Side-chain changes in a nanobody against a YjjG family nucleotidase

A surface that mixes leucines with charged and polar side chains poses a chemical problem: a binder must cover the nonpolar patches without burying the neighbouring charges unpaired. The site studied here was such a surface, mostly helical, on a noncanonical pyrimidine nucleotidase of the YjjG family from Chitinophagaceae. Nothing was measured in the laboratory, and every structure and outcome came from computation.

Target sequence, possibly one domain of the protein: MHDRYRYLFFDLDHTLWDFEKNSVQTLMVMYDQLGLKQLGIEDFDDFNAVYHQINDKLWDRFRKGLLSREELRWKRMFQTLIHYRIYDQQRARDMSELYLEILPTQNHLFPHTKEVLEYCSYKKYELHLITNGFELTQLQKLKN

Starting nanobody sequence: EVQLVESGGGLVQAGGSLRLSCVASGITISDVLLAWYRQPPGNERDWVATIYKSNLTYADSVKGRFTVSRDNAKNTLYLQMNSLEPEDTATYYCWDYKGSIWGQGTLVTVSS

The predicted pose of the binder on its target:
């Protein structure tokens, strides 16, 4: 059994890398650095809740084939801004790009992630990642 | 190496205008988040403005008086400061978020 099955598969976003913490941290950085309060988004916790509600809905549509990957990338930010009566598509597209640049630089790991990876490397398992996130973003997470 | 070099500071009378420059090297300013901050004497740094692609935002204290722009050919970020007030007296810095890099700063003194 062991010699025939030396491959392990991990869900990157929900087993190794703490996506929820890193997403919230990413949005906090964006909120602060882009001065979103000055655009009329008065409260970060409200912004964070609205974004994630919209993101969850749009990911569900994406999984069902009702929304393209390209549309998901920017429309979640656009619909969030519309909630605050900010009708600026280019701003939303640029914010989505910034989100995807910052997200993989966040380093919150689930407990024991390094220990698990070190053990698997010591045992010479071949590790494989399972992800339903954007490919470029996932590659940046691994490099960090 | 990312480097940011601010210039254009000086002494100006209240109501006057001044244009600050931030010359960047090691990054392409059109692709990165840059910001202007200022540090009044004896105080902490305060955010002034942020530019990221089409996103421009300003602190309430400078909105309508200050304008951020850039010249991509010169890889230079500008801060045009109009209707200057003594409260605008500070050392002005540009900031590169990704590299966590500050420039050396340029002093602006507004006399009454």
């Amino acid at each position: 059994m062991h010699d025939r099955y030396r491959y392990l598969f991990f869900d990157l976003d929900h087993t190794l890398w703490d996506f929820e913490k890193n997403s919230v941290q990413t949005l906090m950085v964006m909120y602060d650095q882009l001065g979103l309060k000055q655009l009329g988004i008065e409260d970060f916790d409200d912004f964070n809740a609205v974004y994630h509600q919209i993101n969850d809905k749009l990911w569900d549509r994406f999984r069902k084939g009702l929304l393209s990957r390209e549309e998901l990338r920017w429309k979640r930010m656009f619909q969030t801004l519309i909630h605050y009566r900010i009708y600026d598509q280019q701003r939303a597209r640029d914010m989505s790009e910034l989100y995807l640049e910052i997200l993989p630089t966040q380093n919150h790991l689930f407990p024991h992630t390094k220990e698990v990876l070190e053990y698997c490397s010591y045992k010479k398992y071949e590790l494989h990642l399972i992800t339903n996130g954007f490919e470029l973003t996932q590659l940046q997470k691994l490099k960090n | 190496e990312v480097q940011l070099v601010e210039s254009g500071g000086g002494l100006v009378q209240a109501g006057g205008s001044l244009r600050l420059s931030c010359v960047a090297s090691g990054i392409t300013i059109s692709d990165v988040l840059l910001a202007w901050y200022r540090q009044p004497p004896g105080n902490e740094r305060d955010w002034v403005a942020t530019i990221y692609k089409s996103n421009l935002t300003y602190a309430d204290s400078v909105k309508g008086r200050f304008t951020v722009s850039r010249d991509n050919a010169k890889n230079t970020l500008y801060l045009q400061m109009n209707s200057l007030e003594p409260e605008d007296t500070a050392t002005y810095y540009c900031w590169d978020y990704k590299g966590s890099i500050w420039g050396q700063g340029t002093l602006v003194t507004v006399s009454s």

Residues were numbered sequentially along each chain, not by an antibody scheme. The starting binder made most of its contacts through CDR2, supported by L33 in CDR1, Y97 in CDR3 and W47 in the framework. Each mutant was made from the best design so far and compared with it.

The first mutant was Y52→Q + K53→S + L56→I, all in CDR2. The binder's Y52 had rested against target D94 and L98 and hydrogen-bonded to E101, K53 had touched D94 and formed a salt bridge with E97, and L56 had only grazed R91. Predicted binding was much weaker, and the mutant could not be placed reliably on the target. Losing an aromatic ring and a charge pair together was a plausible cause, although their effects could not be separated.

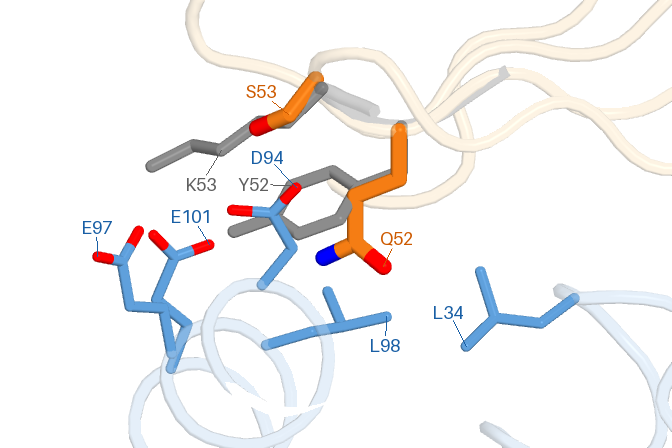
Y52→Q and K53→S laid onto the earlier pose near target D94, E97, L98 and E101, with old side chains gray, new ones orange and target residues blue. Only one of the repeated predictions is pictured each time, with dashes for its possible hydrogen bonds; some don't hold up in repeat predictions, and the text doesn't count them.

T50→I + Y52→D + Y97→R altered CDR2 and CDR3 together. Besides the Y52 contacts, this involved T50, which had hydrogen-bonded to the backbone of target Q33 and touched Q33 and L34, and Y97, which had lain against target V29, Q33 and I102. The mutant was a far poorer predicted binder, with no dependable pose. Isoleucine lacked the threonine hydroxyl, and aspartate may have been repelled by target D94 and E101, but no single change could be blamed.

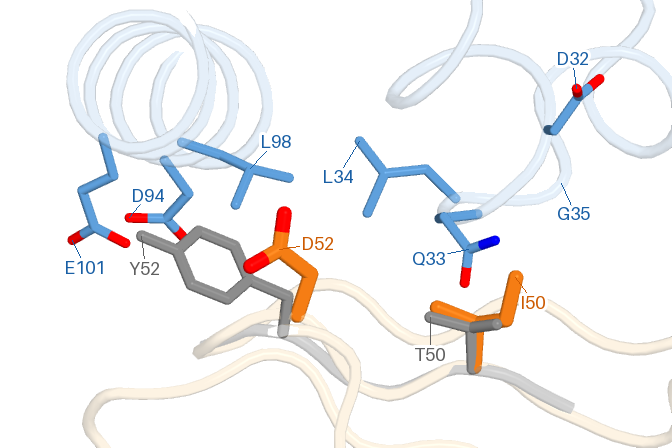
Y52→D and T50→I superimposed on the earlier pose, with target Q33, L34, D94, L98 and E101.

T50→L + Y52→I + S54→L put aliphatic side chains at three CDR2 positions. T50 and Y52 had hydrogen-bonded to target Q33 and E101, respectively, and S54 had bonded to D94 through both its backbone and its side chain. Predicted binding was again much weaker, and the binding mode was uncertain. Each change removed a hydroxyl, so the added nonpolar surface probably came at the price of unsatisfied polar groups on the target.

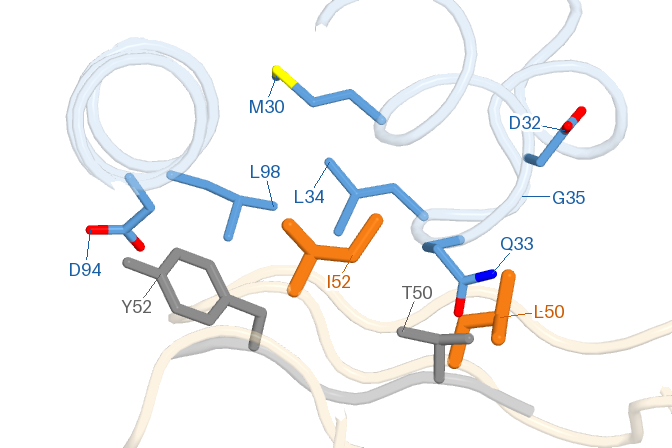
Y52→I and T50→L laid onto the earlier pose beside target Q33, L34, D94 and L98.

Y97→V, made alone, replaced the CDR3 ring that had covered target V29, Q33 and I102. This gave a poorer predicted binder whose position on the target was unresolved. Valine was nonpolar enough for that patch but was probably too short to reach across it.

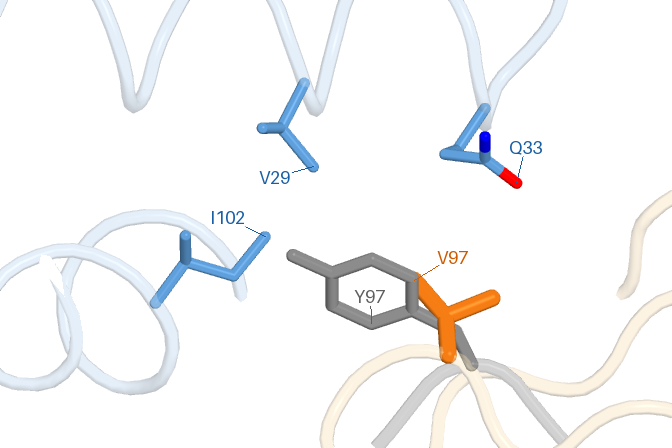
Y97→V with target V29, Q33 and I102.

In T50→R + Y52→R + N55→F, three CDR2 residues were exchanged for large ones. T50 had sat against target Q33 and L34, Y52 against D94 and L98, and N55 had touched and hydrogen-bonded to R91. Predicted binding was weaker, and no trustworthy pose emerged. Two long, charged side chains may have fitted badly beside the target's leucines, and the effect of the phenylalanine could not be read separately.

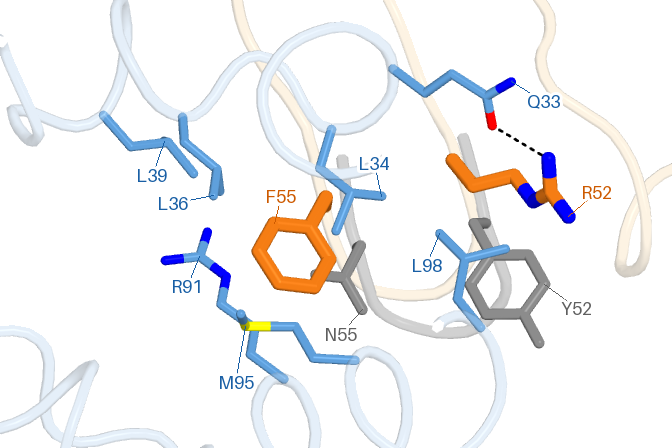
N55→F and Y52→R among target L34, L36, L39, R91, M95 and L98.

The single change N55→D turned the amide that had bonded to target R91 into a carboxylate of nearly the same shape. The result was a far poorer predicted binder, without a reliable placement. A salt bridge to R91 might have been expected, but target D94, L34 and M95 also lay nearby. A negative charge was probably costly among these acidic and nonpolar neighbours.

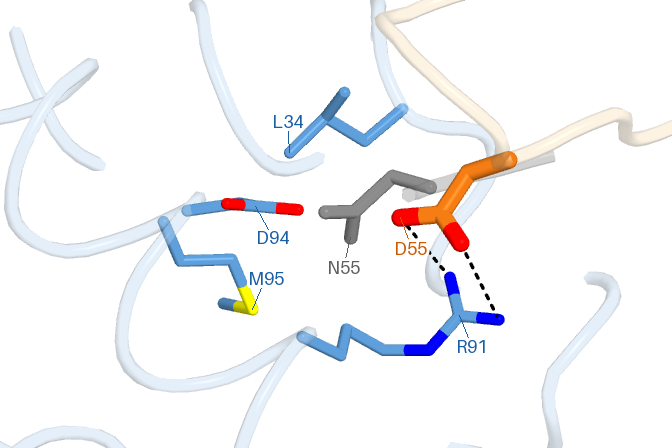
N55→D with target L34, R91, D94 and M95.

T50→S + N55→Q + T57→I came next. T50 and N55 had bonded to the target's Q33 backbone and R91, while T57, also in CDR2, had bonded to the backbone of L34 and touched L34, G35 and L39. Predicted binding was weaker, and the pose was ill-defined. The changes at 50 and 55 kept their polar groups, whereas isoleucine at 57 had no hydroxyl to offer the target backbone. That loss was one possible cause.

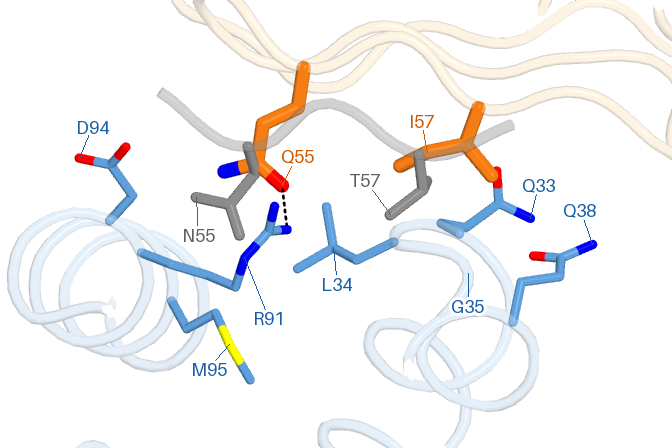
T57→I and N55→Q near target L34, G35, Q38, R91 and D94.

S54→K + L56→T + Y58→T combined one well-connected CDR2 position with two peripheral ones. S54 had hydrogen-bonded to target D94, while L56 and Y58 had merely brushed R91 and Q38. The mutant was a poorer predicted binder. Neither K54 nor T56 held a consistent contact, T58 still only skimmed Q38, and the bonds from binder Y52 to target E101 and from N55 to R91 disappeared. Lysine did not pair with D94, which suggested that the short serine had suited this spot better than a complementary charge.

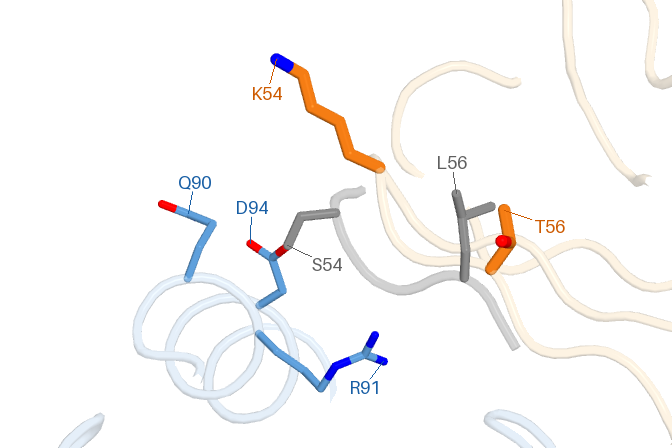
S54→K and L56→T beside target Q90, R91 and D94.

Y97→R was then tested by itself, replacing the tyrosine that had lain on target V29, Q33 and I102. Predicted binding was stronger, and this became the best design so far. R97 gave up V29 but kept Q33 and I102 and formed a salt bridge with target E101. Binder Y52 and N55 gained contact with target L34, although Y52 lost its bond to E101, N55 lost its packing against R91, and binder L33 left target L98. Arginine probably succeeded because its long chain preserved the reach that valine lacked while adding a charge pair. Its earlier appearance with T50→I + Y52→D had evidently masked this benefit.

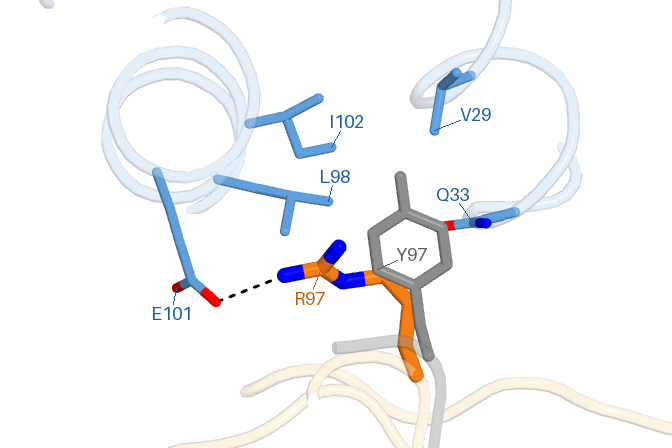
Y97→R with target V29, Q33, L98, E101 and I102.

With R97 carried forward, the next mutant was S54→N + L56→Y + W95→F. The binder's S54 had touched target Q90 and bonded to D94, L56 had been marginally in contact with R91, and W95 in CDR3 had leaned on Q33. Predicted binding was much weaker, and no settled pose was obtained. Asparagine may have disturbed the close fit to D94, though the added bulk at 56 or the smaller ring at 95 could also have contributed.

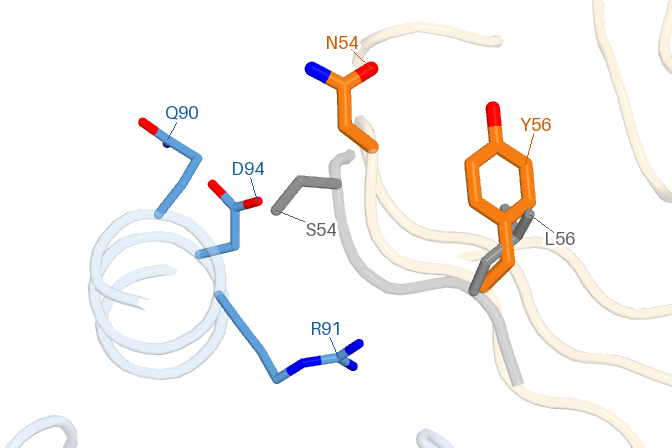
S54→N and L56→Y overlaid on the earlier pose, with target Q90, R91 and D94.

K53→E reversed the charge of the CDR2 lysine that had touched target D94 and paired with E97. This change alone made a far poorer predicted binder, which could not be positioned with any certainty. The likely reason was electrostatic, since a salt bridge had been exchanged for a carboxylate facing acidic residues.

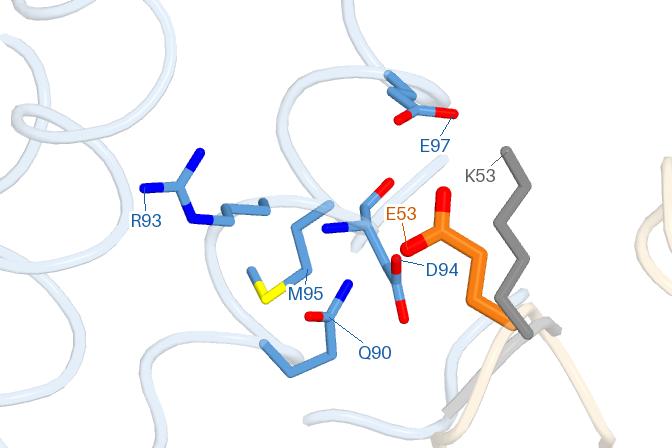
K53→E laid onto the earlier pose near target R93, D94 and E97.

N55→F + L56→I + T57→S changed three consecutive CDR2 residues. N55 had touched target L34 and bonded to R91, L56 had grazed R91, and T57 had bonded to the L34 backbone while touching L34, G35 and L39. Predicted binding was much stronger, and all three changes were carried into the new best design so far. F55 settled among target L34, L36, L39, M95, R91 and D94. S57 kept the backbone bond and the contacts with G35 and L39, while I56 hardly reached L39. Binder S54 gained packing and a backbone hydrogen bond with R91, R97 met target L98, and binder L33 lost contact with L34. The ring appeared to fill a largely nonpolar pocket, although this mutant did not isolate its contribution. The same phenylalanine had not been enough when accompanied by arginines at 50 and 52.

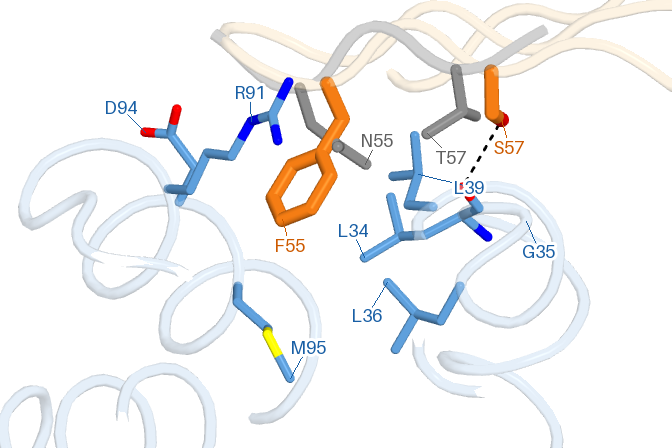
N55→F and T57→S among target L34, G35, L36, L39, R91, D94 and M95.

Y52→M + I56→K + R97→Y was built on that design. Y52 had rested on target L34, D94 and L98, I56 had just reached L39, and R97 had touched Q33 and L98 and paired with E101. It was a far poorer predicted binder. M52 kept the tyrosine's partners, K56 found no lasting one, and Y97 returned to V29, Q33 and I102 without a salt bridge. Binder T50 gained packing on Q33, but S54 lost packing on R91 and S57 on G35 and L39. The missing charge pair probably accounted for part of the loss, consistent with the earlier single change at 97.

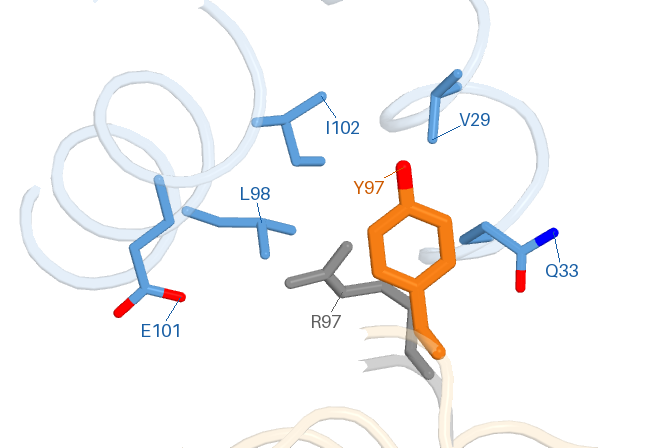
R97→Y with target V29, Q33, L98, E101 and I102.

In T50→K + S57→T + R97→I, the outgoing residues had bonded to the target's Q33 backbone, its L34 backbone and E101, respectively. Predicted binding was much weaker. K50 made only glancing contact with target D32 and Q33, and I97 touched Q33 alone. T57 kept its backbone bond but exchanged L39 for Q38. Binder W47 came away from G35 and Q38, and S54 lost packing on R91. New hydrogen bonds from Y52 to the L98 backbone and from the Y58 backbone to Q38 did not compensate, perhaps because the polar anchors at 50 and 97 were both gone.

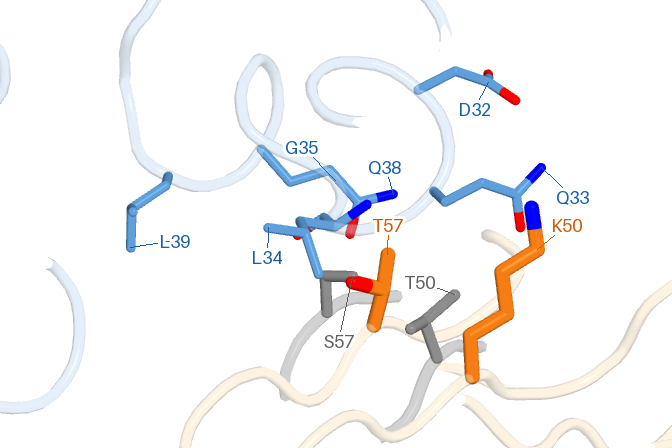
S57→T and T50→K beside target D32, Q33, L34, G35, Q38 and L39.

F55→Q changed only the ring that had lain among target L34, L36, L39, R91, D94 and M95. The mutant was a far poorer predicted binder. Q55 still touched L34, R91 and D94 and hydrogen-bonded to both the side chain and the backbone of R91, but it missed L36, L39 and M95. Binder S54 also lost its hold on R91, and S57 its contact with G35. Filling the nonpolar pocket therefore seemed to matter more than bonding to its polar rim.

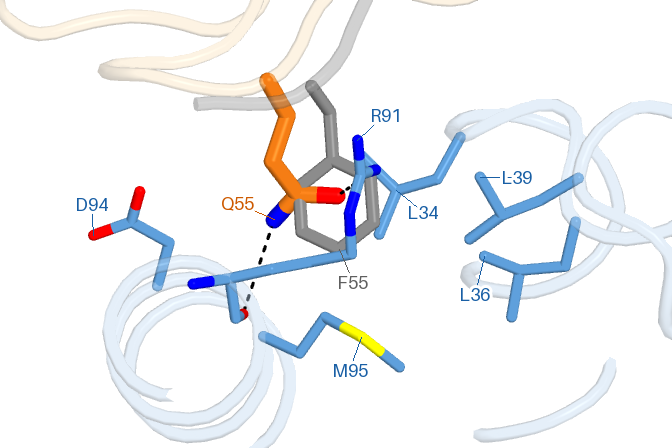
F55→Q with target L34, L36, L39, R91, D94 and M95.

The best design overall carried N55→F + L56→I + T57→S + Y97→R, and it was a far better predicted binder than the starting nanobody. In its confidently modelled interface, framework K63 also bonded to the backbone of target Q38, and K98 in CDR3 formed another salt bridge with E101.

Final sequence: EVQLVESGGGLVQAGGSLRLSCVASGITISDVLLAWYRQPPGNERDWVATIYKSFISYADSVKGRFTVSRDNAKNTLYLQMNSLEPEDTATYYCWDRKGSIWGQGTLVTVSS

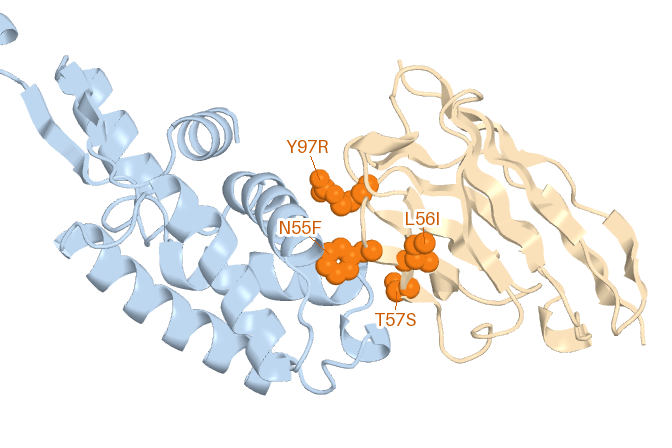
The final complex, with the target pale blue, the binder pale orange and the side chains that differ from the start as orange spheres.

For this target, the predictions favored a large nonpolar ring at binder position 55, in the pocket lined by target L34, L36, L39 and M95. They also favored long, positively charged side chains at 53 and 97, facing target E97 and E101. Small hydroxyl residues at 50, 54 and 57 suited the target's Q33 backbone, D94 and L34 backbone, and tyrosine at 52 covered L34 and L98, although these positions were only varied in combination. Position 56 made little contact. The clearest things to avoid were an acid at 53 or 55, glutamine in place of the ring at 55, and a short aliphatic residue at 97. Every mutant that replaced Y52 or enlarged residue 50 or 54 was also a poorer predicted binder.